# Shaping a nanobody against a NifU-like protein

The surface this nanobody covers on its target, a NifU-like protein from Actinomycetes, is formed mainly by helices and a short stretch of loop. It mixes hydrophobic side chains with acidic and basic ones. All structures here, and all verdicts on whether binding rises, falls or holds, come from computation rather than measurement.

Target sequence: MGSVAEELVAQFDTMVRRDGGAVRLVSEGPDRIEVAYRPGSAGPDCSDDVCVLPQNELATLMAETLGRRSPGTELVVTVAP

Starting nanobody: QVQLVETGGGLVQAGGSLRLSCATSGFFFRYTTMGWYRQAPGKERELVASITSDGTTNYADSVKGRFTISRDNAKNTISLEMNSLKPDDTAVYYCNIWLEFIGEPLNWGQGTQVTVSS

A model of the two together, with the target as the first chain:
Amino acid sequence: MGSVAEELVAQFDTMVRRDGGAVRLVSEGPDRIEVAYRPGSAGPDCSDDVCVLPQNELATLMAETLGRRSPGTELVVTVAP
Amino acid sequence: QVQLVETGGGLVQAGGSLRLSCATSGFFFRYTTMGWYRQAPGKERELVASITSDGTTNYADSVKGRFTISRDNAKNTISLEMNSLKPDDTAVYYCNIWLEFIGEPLNWGQGTQVTVSS
């Protein structure tokens, strides 16, 4: 069992693992979640960097999902190795 | 925000064919299951066909053998080739996408009307 933040991070980490990426929870506050995103590389069905999920697209997907689960909570996504 | 644009609808005689297309943008496409749904007036929206990220398809019994779903991950599109159309296929057709690991739909398009006359 985990918080909304922990569940969100685990799901998106699972999604990006397909391309060697990772998402981890950095901090969780009452109205704010901070996560770190390490972008992956192109998968077997994709031969260049256009298949890497950009930070801005990950942030958009995570924010939309968070907004349905915990309205009013701010999401911050940073890129980290 | 994820945007979906359906095209290809229209008026066709029974026995005819149409090809619907749905396009989106972004780099998340390979994480998705995509599908075509339809809704006739006064009825609930029903799944017509779906295709997973790895290409596995599923069809409603009412369209098996007549409709073919396909996807082009390089162009961020899915298509529905509809053959042997019947008046009962008349509906607004919508495309939708799901992130496979999240289990929630991302968005719906505005739909495209398909009308099959007898």
């Amino acid at each position: 069992m985990g918080s909304v933040a922990e569940e969100l991070v685990a799901q998106f980490d699972t999604m990006v693992r397909r391309d060697g990426g990772a998402v981890r929870l950095v901090s969780e506050g009452p109205d704010r979640i901070e996560v770190a995103y390490r972008p992956g590389s192109a998968g077997p069905d994709c031969s260049d960097d256009v298949c890497v999920l950009p930070q801005n697209e990950l942030a958009t997907l995570m924010a939309e999902t968070l907004g349905r689960r915990s309205p009013g909570t701010e999401l911050v996504v940073t890129v980290a190795p | 925000q994820v945007q979906l644009v359906e095209t290809g609808g229209g008026l066709v005689q029974a026995g005819g064919s149409l090809r619907l297309s749905c396009a989106t943008s972004g780099f998340f496409f390979r994480y998705t299951t995509m599908g075509w749904y339809r809704q006739a007036p006064g009825k609930e929206r029903e799944l017509v066909a779906s295709i997973t990220s790895d290409g596995t398809t599923n069809y409603a019994d009412s369209v098996k053998g007549r409709f073919t779903i396909s996807r082009d991950n390089a162009k961020n599109t899915i298509s529905l080739e509809m053959n042997s159309l019947k008046p009962d296929d008349t509906a607004v057709y919508y495309c939708n996408i799901w992130l496979e690991f999240i289990g929630e739909p991302l968005n719906w398009g505005q739909g495209t009307q398909v009308t099959v006359s007898s």

The nanobody approaches chiefly with two of its three binding loops, CDR1 and CDR3, with a small contribution from CDR2. Every mutation is in the nanobody, and residues belong to it unless identified as the target's. Each variant is built from the best design so far and compared with it, and its mutations are carried forward only if the prediction improves.

## 1. What does Glu104Trp + Pro105Tyr do?

This CDR3 pair is predicted to be neutral. Glu104 forms salt bridges with target Arg68 and Arg69, whereas tryptophan rests against target Glu64 and Arg68, so new packing may offset the lost charge pairing. Position 105 only grazes the target either way.

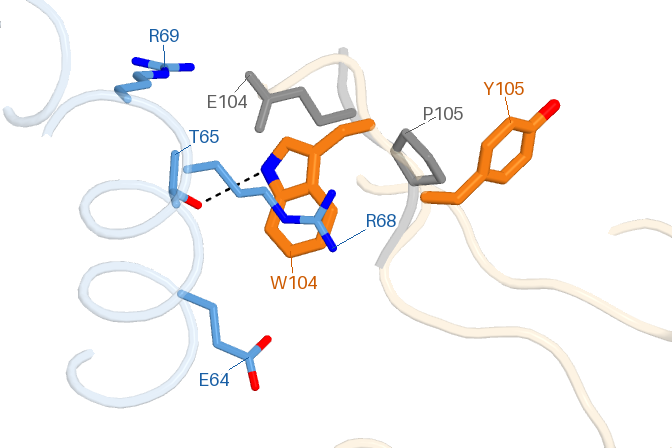
Glu104Trp + Pro105Tyr near target Glu64, Thr65, Arg68 and Arg69, with old side chains gray, new ones orange and target residues blue. Only one of the repeated predictions is pictured each time, with dashes for its possible hydrogen bonds; a bond that most other predictions lack is treated as absent in the text.

## 2. How does Glu100Asp + Leu106Pro fare?

The calculation disfavors it. In the starting CDR3, Glu100 pairs with target Arg18 and Leu106 lies against target Leu61. Aspartate shortens the reach and proline constrains the backbone, but the variant cannot be placed reliably, so the cause remains open.

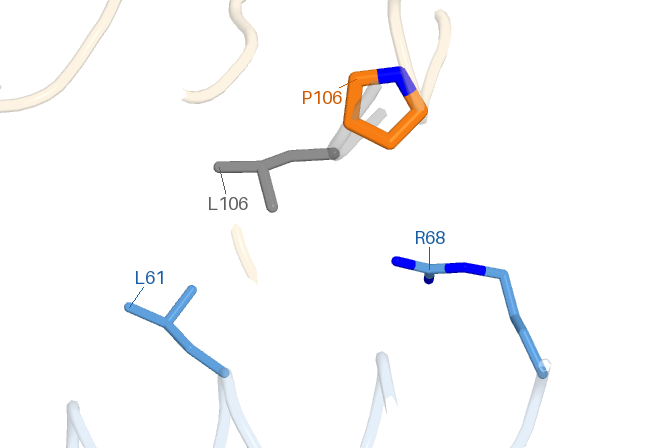
Leu106Pro, laid onto the earlier design's pose, near target Leu61 and Arg68.

## 3. What follows from Arg30Tyr + Ile102Leu?

Predicted binding stays about level. In CDR1, Tyr30 gives up arginine's salt bridge to target Asp19 but keeps the backbone hydrogen bond to target Arg18 and the packing against target Cys51. In CDR3, leucine covers target Gln11 and Phe12, as the chemically similar isoleucine does.

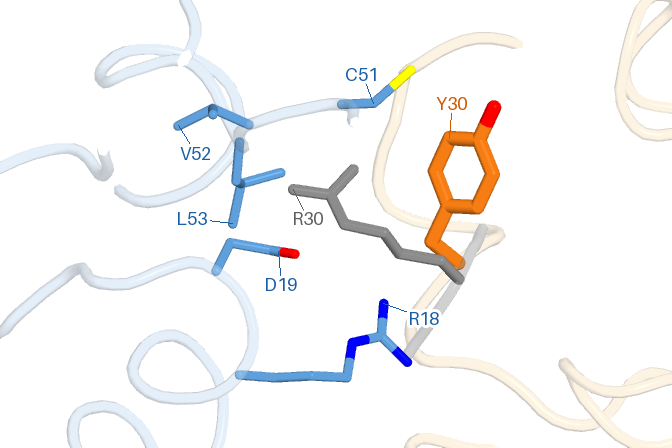
Arg30Tyr beside target Arg18, Asp19 and Cys51.

## 4. What about Arg30Ala + Ile102Thr?

These mutations are expected to reduce affinity. No trustworthy pose emerges to explain why. Since tyrosine and leucine are tolerated at the same positions, the smaller side chains may offer too little packing surface.

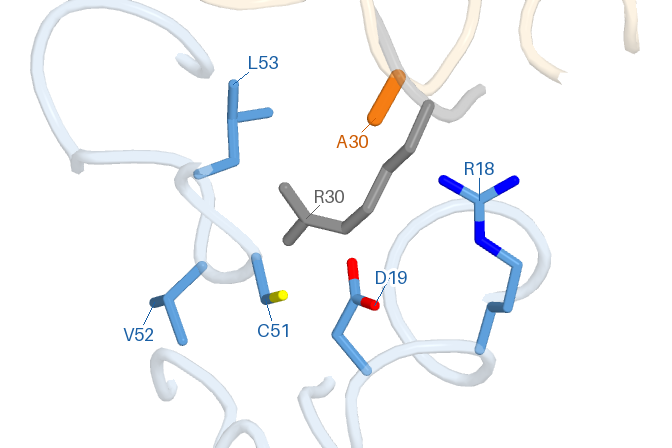
Arg30Ala with target Arg18, Asp19 and Cys51.

## 5. Does Ser53Leu + Glu100Gly change binding?

The calculation finds little difference. Leu53 in CDR2 loses serine's hydrogen bond to target Arg18, and Gly100 loses glutamate's salt bridge to the same residue. The nanobody shifts, and the Gly100 backbone bonds to target Gln11 while Leu99 reaches target Thr65, which may compensate.

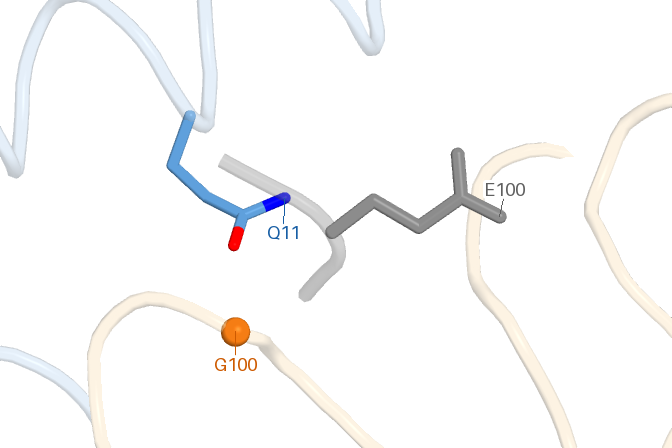
Glu100Gly near target Gln11, with the old binder laid onto the new pose.

## 6. How does Phe28Val + Tyr31Phe compare?

Affinity is expected to stay much the same. In a shifted pose, Val28 exchanges packing on target Leu61 for a backbone hydrogen bond to target Glu57. Phe31 lacks the hydroxyl that bonds to target Asp19, yet still meets target Met15 and Leu53, suggesting that the ring does much of the work at this CDR1 position.

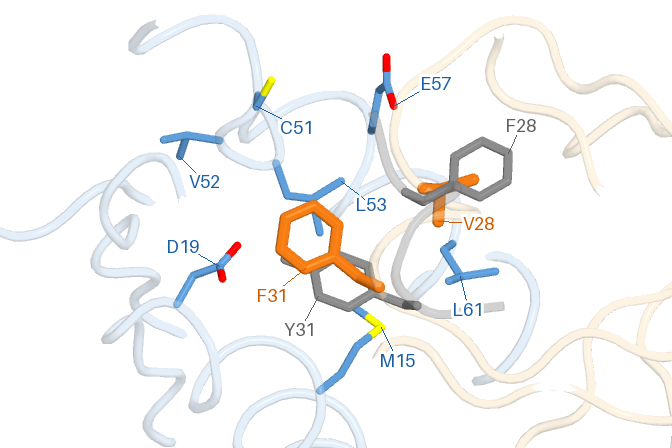
Phe28Val + Tyr31Phe among target Met15, Asp19, Leu53, Glu57 and Leu61.

## 7. What comes of Phe27His + Phe28Tyr?

This CDR1 pair is predicted to strengthen binding, and the variant becomes the best design so far. His27 preserves phenylalanine's packing against target Val50, Leu53, Pro54 and Glu57. It also adds hydrogen bonds to target Glu57 and the backbone of target Asp49 and Val50, while Tyr28 stays on target Leu61. A ring that can both pack and hydrogen-bond plausibly suits this partly polar patch, though neither mutation is tested alone.

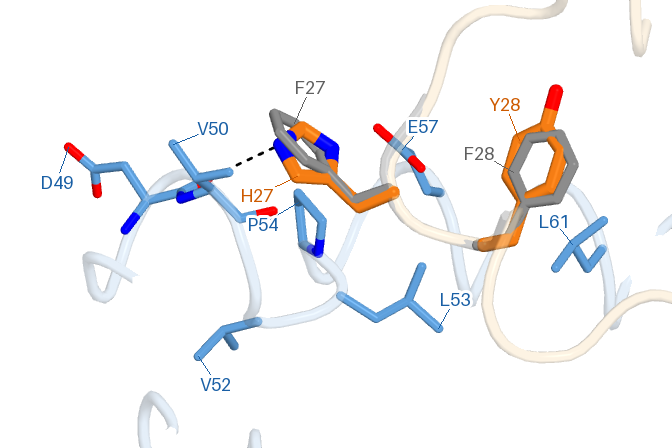
Phe27His + Phe28Tyr with target Asp49, Val50, Leu53, Pro54, Glu57 and Leu61.

## 8. What is the effect of Leu99Gln + Glu104Arg?

It is predicted to be strongly deleterious. In CDR3, Leu99 lies on hydrophobic target Phe12, Met15 and Leu61, and Glu104 pairs with target Arg68. The variant has no dependable pose, but a polar amide on that patch and a positive charge facing arginine are both plausible liabilities.

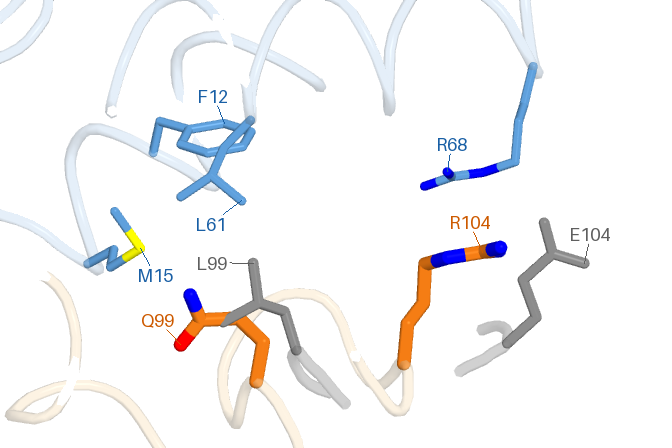
Leu99Gln + Glu104Arg near target Phe12, Met15, Leu61 and Arg68.

## 9. Where does Thr32Val + Ile102Asp lead?

The calculation favors it, and both mutations are carried forward. Ile102, which by now rests on target Thr65, gives way to an aspartate that forms salt bridges with target Arg68 and Arg69. Charge pairing is the likelier explanation, since position 32 in CDR1 makes no lasting target contact, although valine could act indirectly.

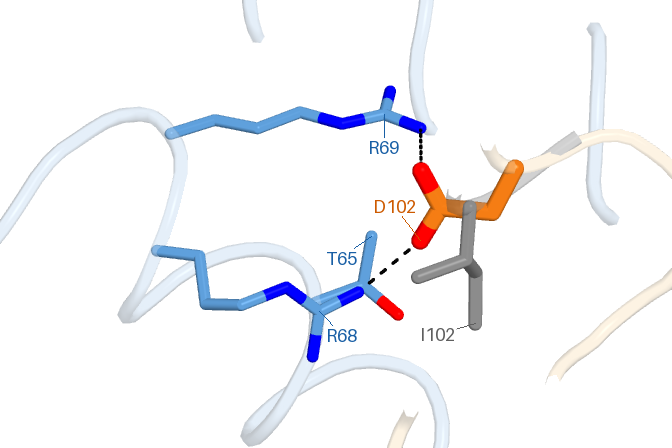
Ile102Asp beside target Thr65, Arg68 and Arg69.

## 10. How does His27Val + Arg30Leu turn out?

A large drop in affinity is expected. Both positions keep their backbone hydrogen bonds, but Val27 loses histidine's packing and its side-chain bond to target Glu57, and Leu30 cannot form the salt bridge to target Asp19. Backbone contacts alone seem insufficient here.

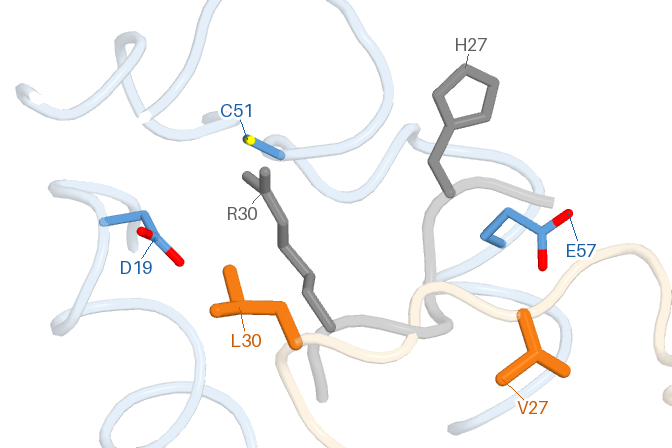
His27Val + Arg30Leu near target Asp19, Cys51 and Glu57, with the old binder laid onto the new pose.

## 11. What happens with Arg30His + Ser53Asn?

Binding is predicted to weaken. His30 offers target Asp19 a hydrogen bond in place of a salt bridge, and the backbone bond to target Arg18 disappears. Position 53 only brushes the target before and after. The shorter, mostly uncharged histidine may be responsible, though Leu99 also leaves target Leu61.

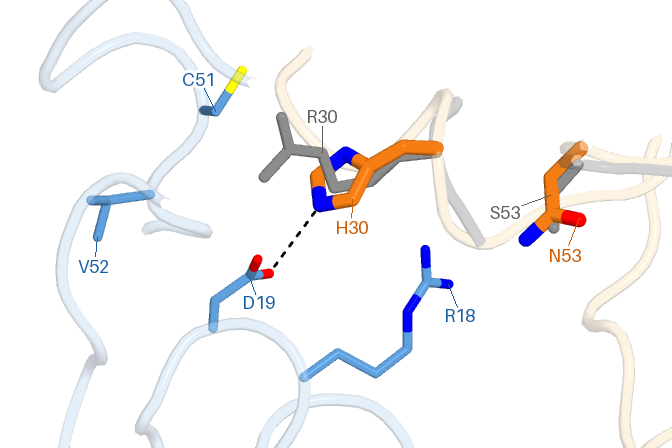
Arg30His + Ser53Asn with target Arg18, Asp19 and Cys51.

## 12. Does His27Trp + Asp102Glu alter the prediction?

The pair is disfavored by the calculation. Trp27 retains the packing and bonds to the backbone of target Val50, but forfeits the hydrogen bonds to target Glu57. Glu102 keeps the salt bridges to target Arg68 and Arg69, which points tentatively to position 27, although CDR3 also loses some packing.

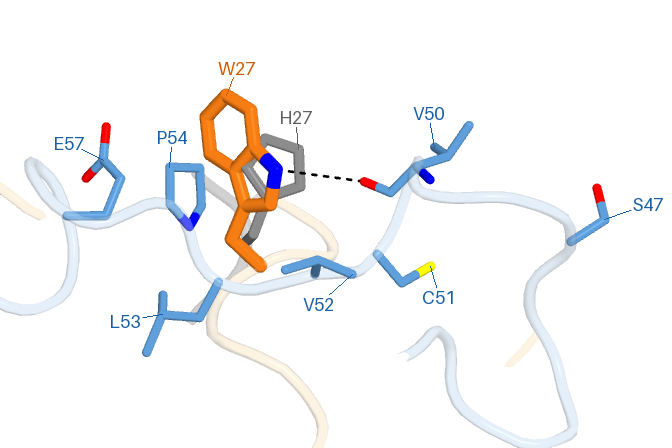
His27Trp among target Val50, Leu53, Pro54 and Glu57.

## 13. What does His27Leu + Tyr31Lys bring?

It is expected to reduce affinity. Leu27 cannot make histidine's side-chain bond to target Glu57. Lys31 gains a salt bridge to target Asp19, but Arg30 loses its own, so the new charge may simply displace an existing partner.

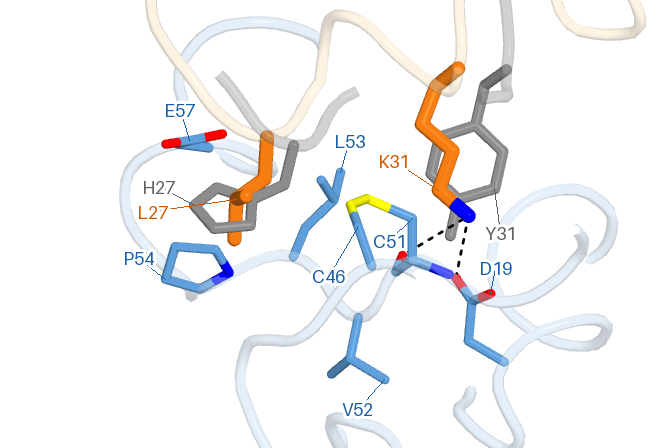
His27Leu + Tyr31Lys near target Asp19, Cys46, Cys51, Pro54 and Glu57.

## 14. How is Tyr28Arg + Asp102Glu judged?

The calculation strongly disfavors it. Arg28 still touches target Leu61 and gains a salt bridge to target Glu64, but loses tyrosine's packing and backbone bond with target Glu57. Glu102 again preserves its charge pairs. An added salt bridge is evidently no guarantee, though the contacts do not fully explain so large a decline.

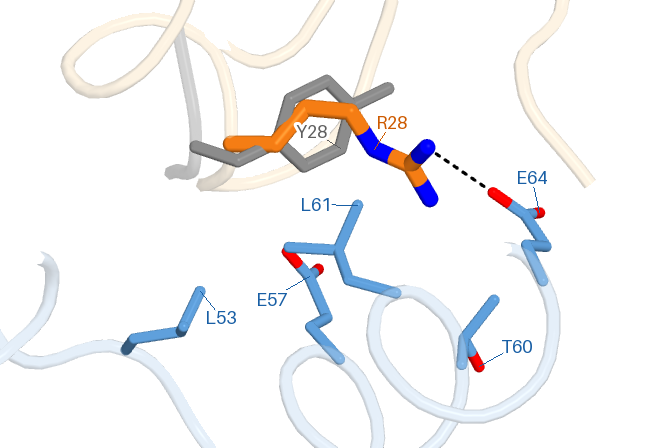
Tyr28Arg beside target Glu57, Leu61 and Glu64.

## 15. What results from Trp98Arg + Gly103Asp?

This CDR3 pair is expected to enhance affinity and joins the best design so far. Neither position contacts the target consistently, before or after. Over in CDR1, Arg30 gains packing against target Cys51 and a hydrogen bond to its backbone. An effect on loop shape is possible, but direct contacts do not account for the result.

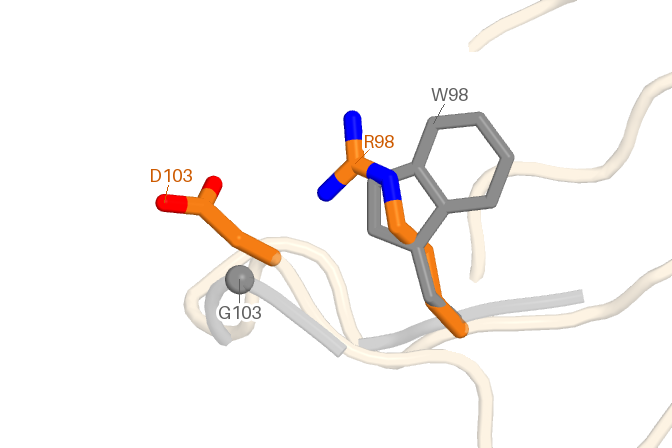
Trp98Arg + Gly103Asp, with no target residue close enough to be drawn.

## 16. How does Tyr28Phe + Tyr31Gly perform?

It is predicted to weaken binding sharply. Gly31 has no side chain to cover target Met15 and Leu53 or bond to target Asp19, and Phe28 no longer holds onto target Leu61. Because phenylalanine makes that contact in the starting design, removal of the ring at 31 is the more likely cause.

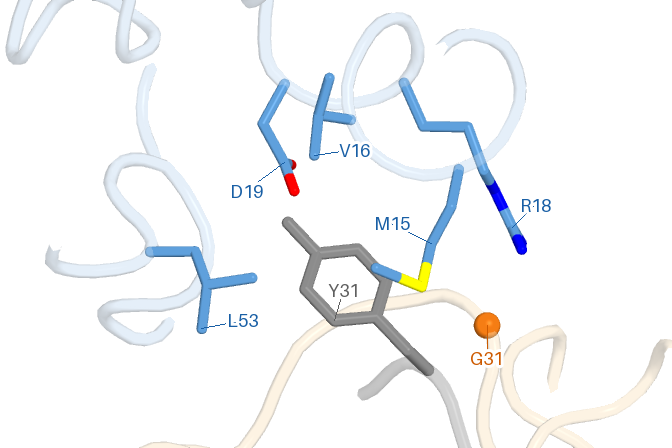
Tyr31Gly with target Met15, Arg18, Asp19 and Leu53.

## 17. What does His27Phe + Leu106Met do to binding?

Predicted affinity falls steeply. The restored Phe27 packs against target Val50, Pro54 and Glu57 but makes none of histidine's hydrogen bonds. Met106 in CDR3 settles on target Leu61, which leucine now only skims. The result fits a need for polar bonding at 27, although methionine may share the blame.

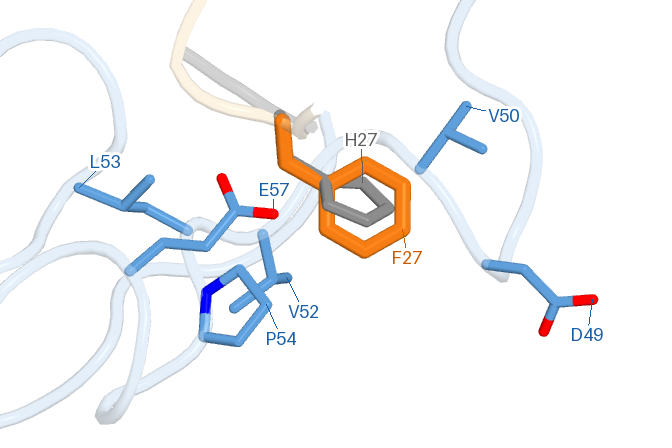
His27Phe near target Val50, Leu53, Pro54 and Glu57.

## 18. How does Gly26Asp + Arg30Tyr come out?

This CDR1 pair is predicted to be highly deleterious. Tyr30 packs against target Cys46 and Cys51 but loses arginine's salt bridge and hydrogen bonds, and the His27 backbone releases target Glu57. Asp26 makes no stable contact. Since Arg30Tyr is tolerated in variant 3, the damage may reflect the changed background, or an acid placed where glycine lies close to target Glu57.

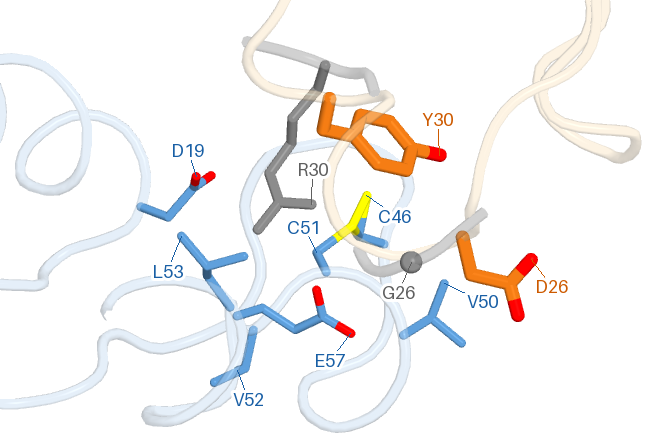
Gly26Asp + Arg30Tyr among target Asp19, Cys46, Cys51 and Glu57.

## What does this target want from a binder?

The best design overall is variant 15, carrying Phe27His + Phe28Tyr + Thr32Val + Trp98Arg + Ile102Asp + Gly103Asp. The calculation favors it by a wide margin over the start and models its interface with confidence.

Final nanobody: QVQLVETGGGLVQAGGSLRLSCATSGHYFRYVTMGWYRQAPGKERELVASITSDGTTNYADSVKGRFTISRDNAKNTISLEMNSLKPDDTAVYYCNIRLEFDDEPLNWGQGTQVTVSS

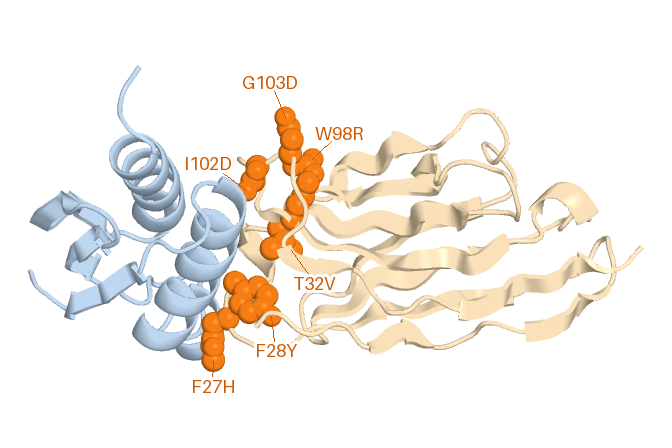
The whole final complex, with the target pale blue, the binder pale orange and side chains that differ from the start as orange spheres.

In CDR1, the predictions favor packing combined with hydrogen bonding. Histidine at 27 lies on target Leu53 and Pro54 while bonding to target Glu57, and tyrosine at 28 covers target Leu61. Arginine at 30 pairs with target Asp19, and an aromatic ring at 31 covers target Met15 and Leu53.

In CDR3, the favored design places hydrophobic Leu99 and Phe101 against target Phe12, though Phe101 is never varied. Aspartate at 102 meets target Arg68 and Arg69, with Glu104 alongside. Arg98 and Asp103 are favored together despite making no steady contact.

The predictions argue against purely hydrophobic or oversized side chains at 27, small or aliphatic ones at 30, and glycine or lysine at 31. Variants with aspartate at 26, arginine at 28 or 104, histidine at 30, glutamine at 99 or proline at 106 are also disfavored. Because every mutation comes paired with another, each single-position preference remains an inference.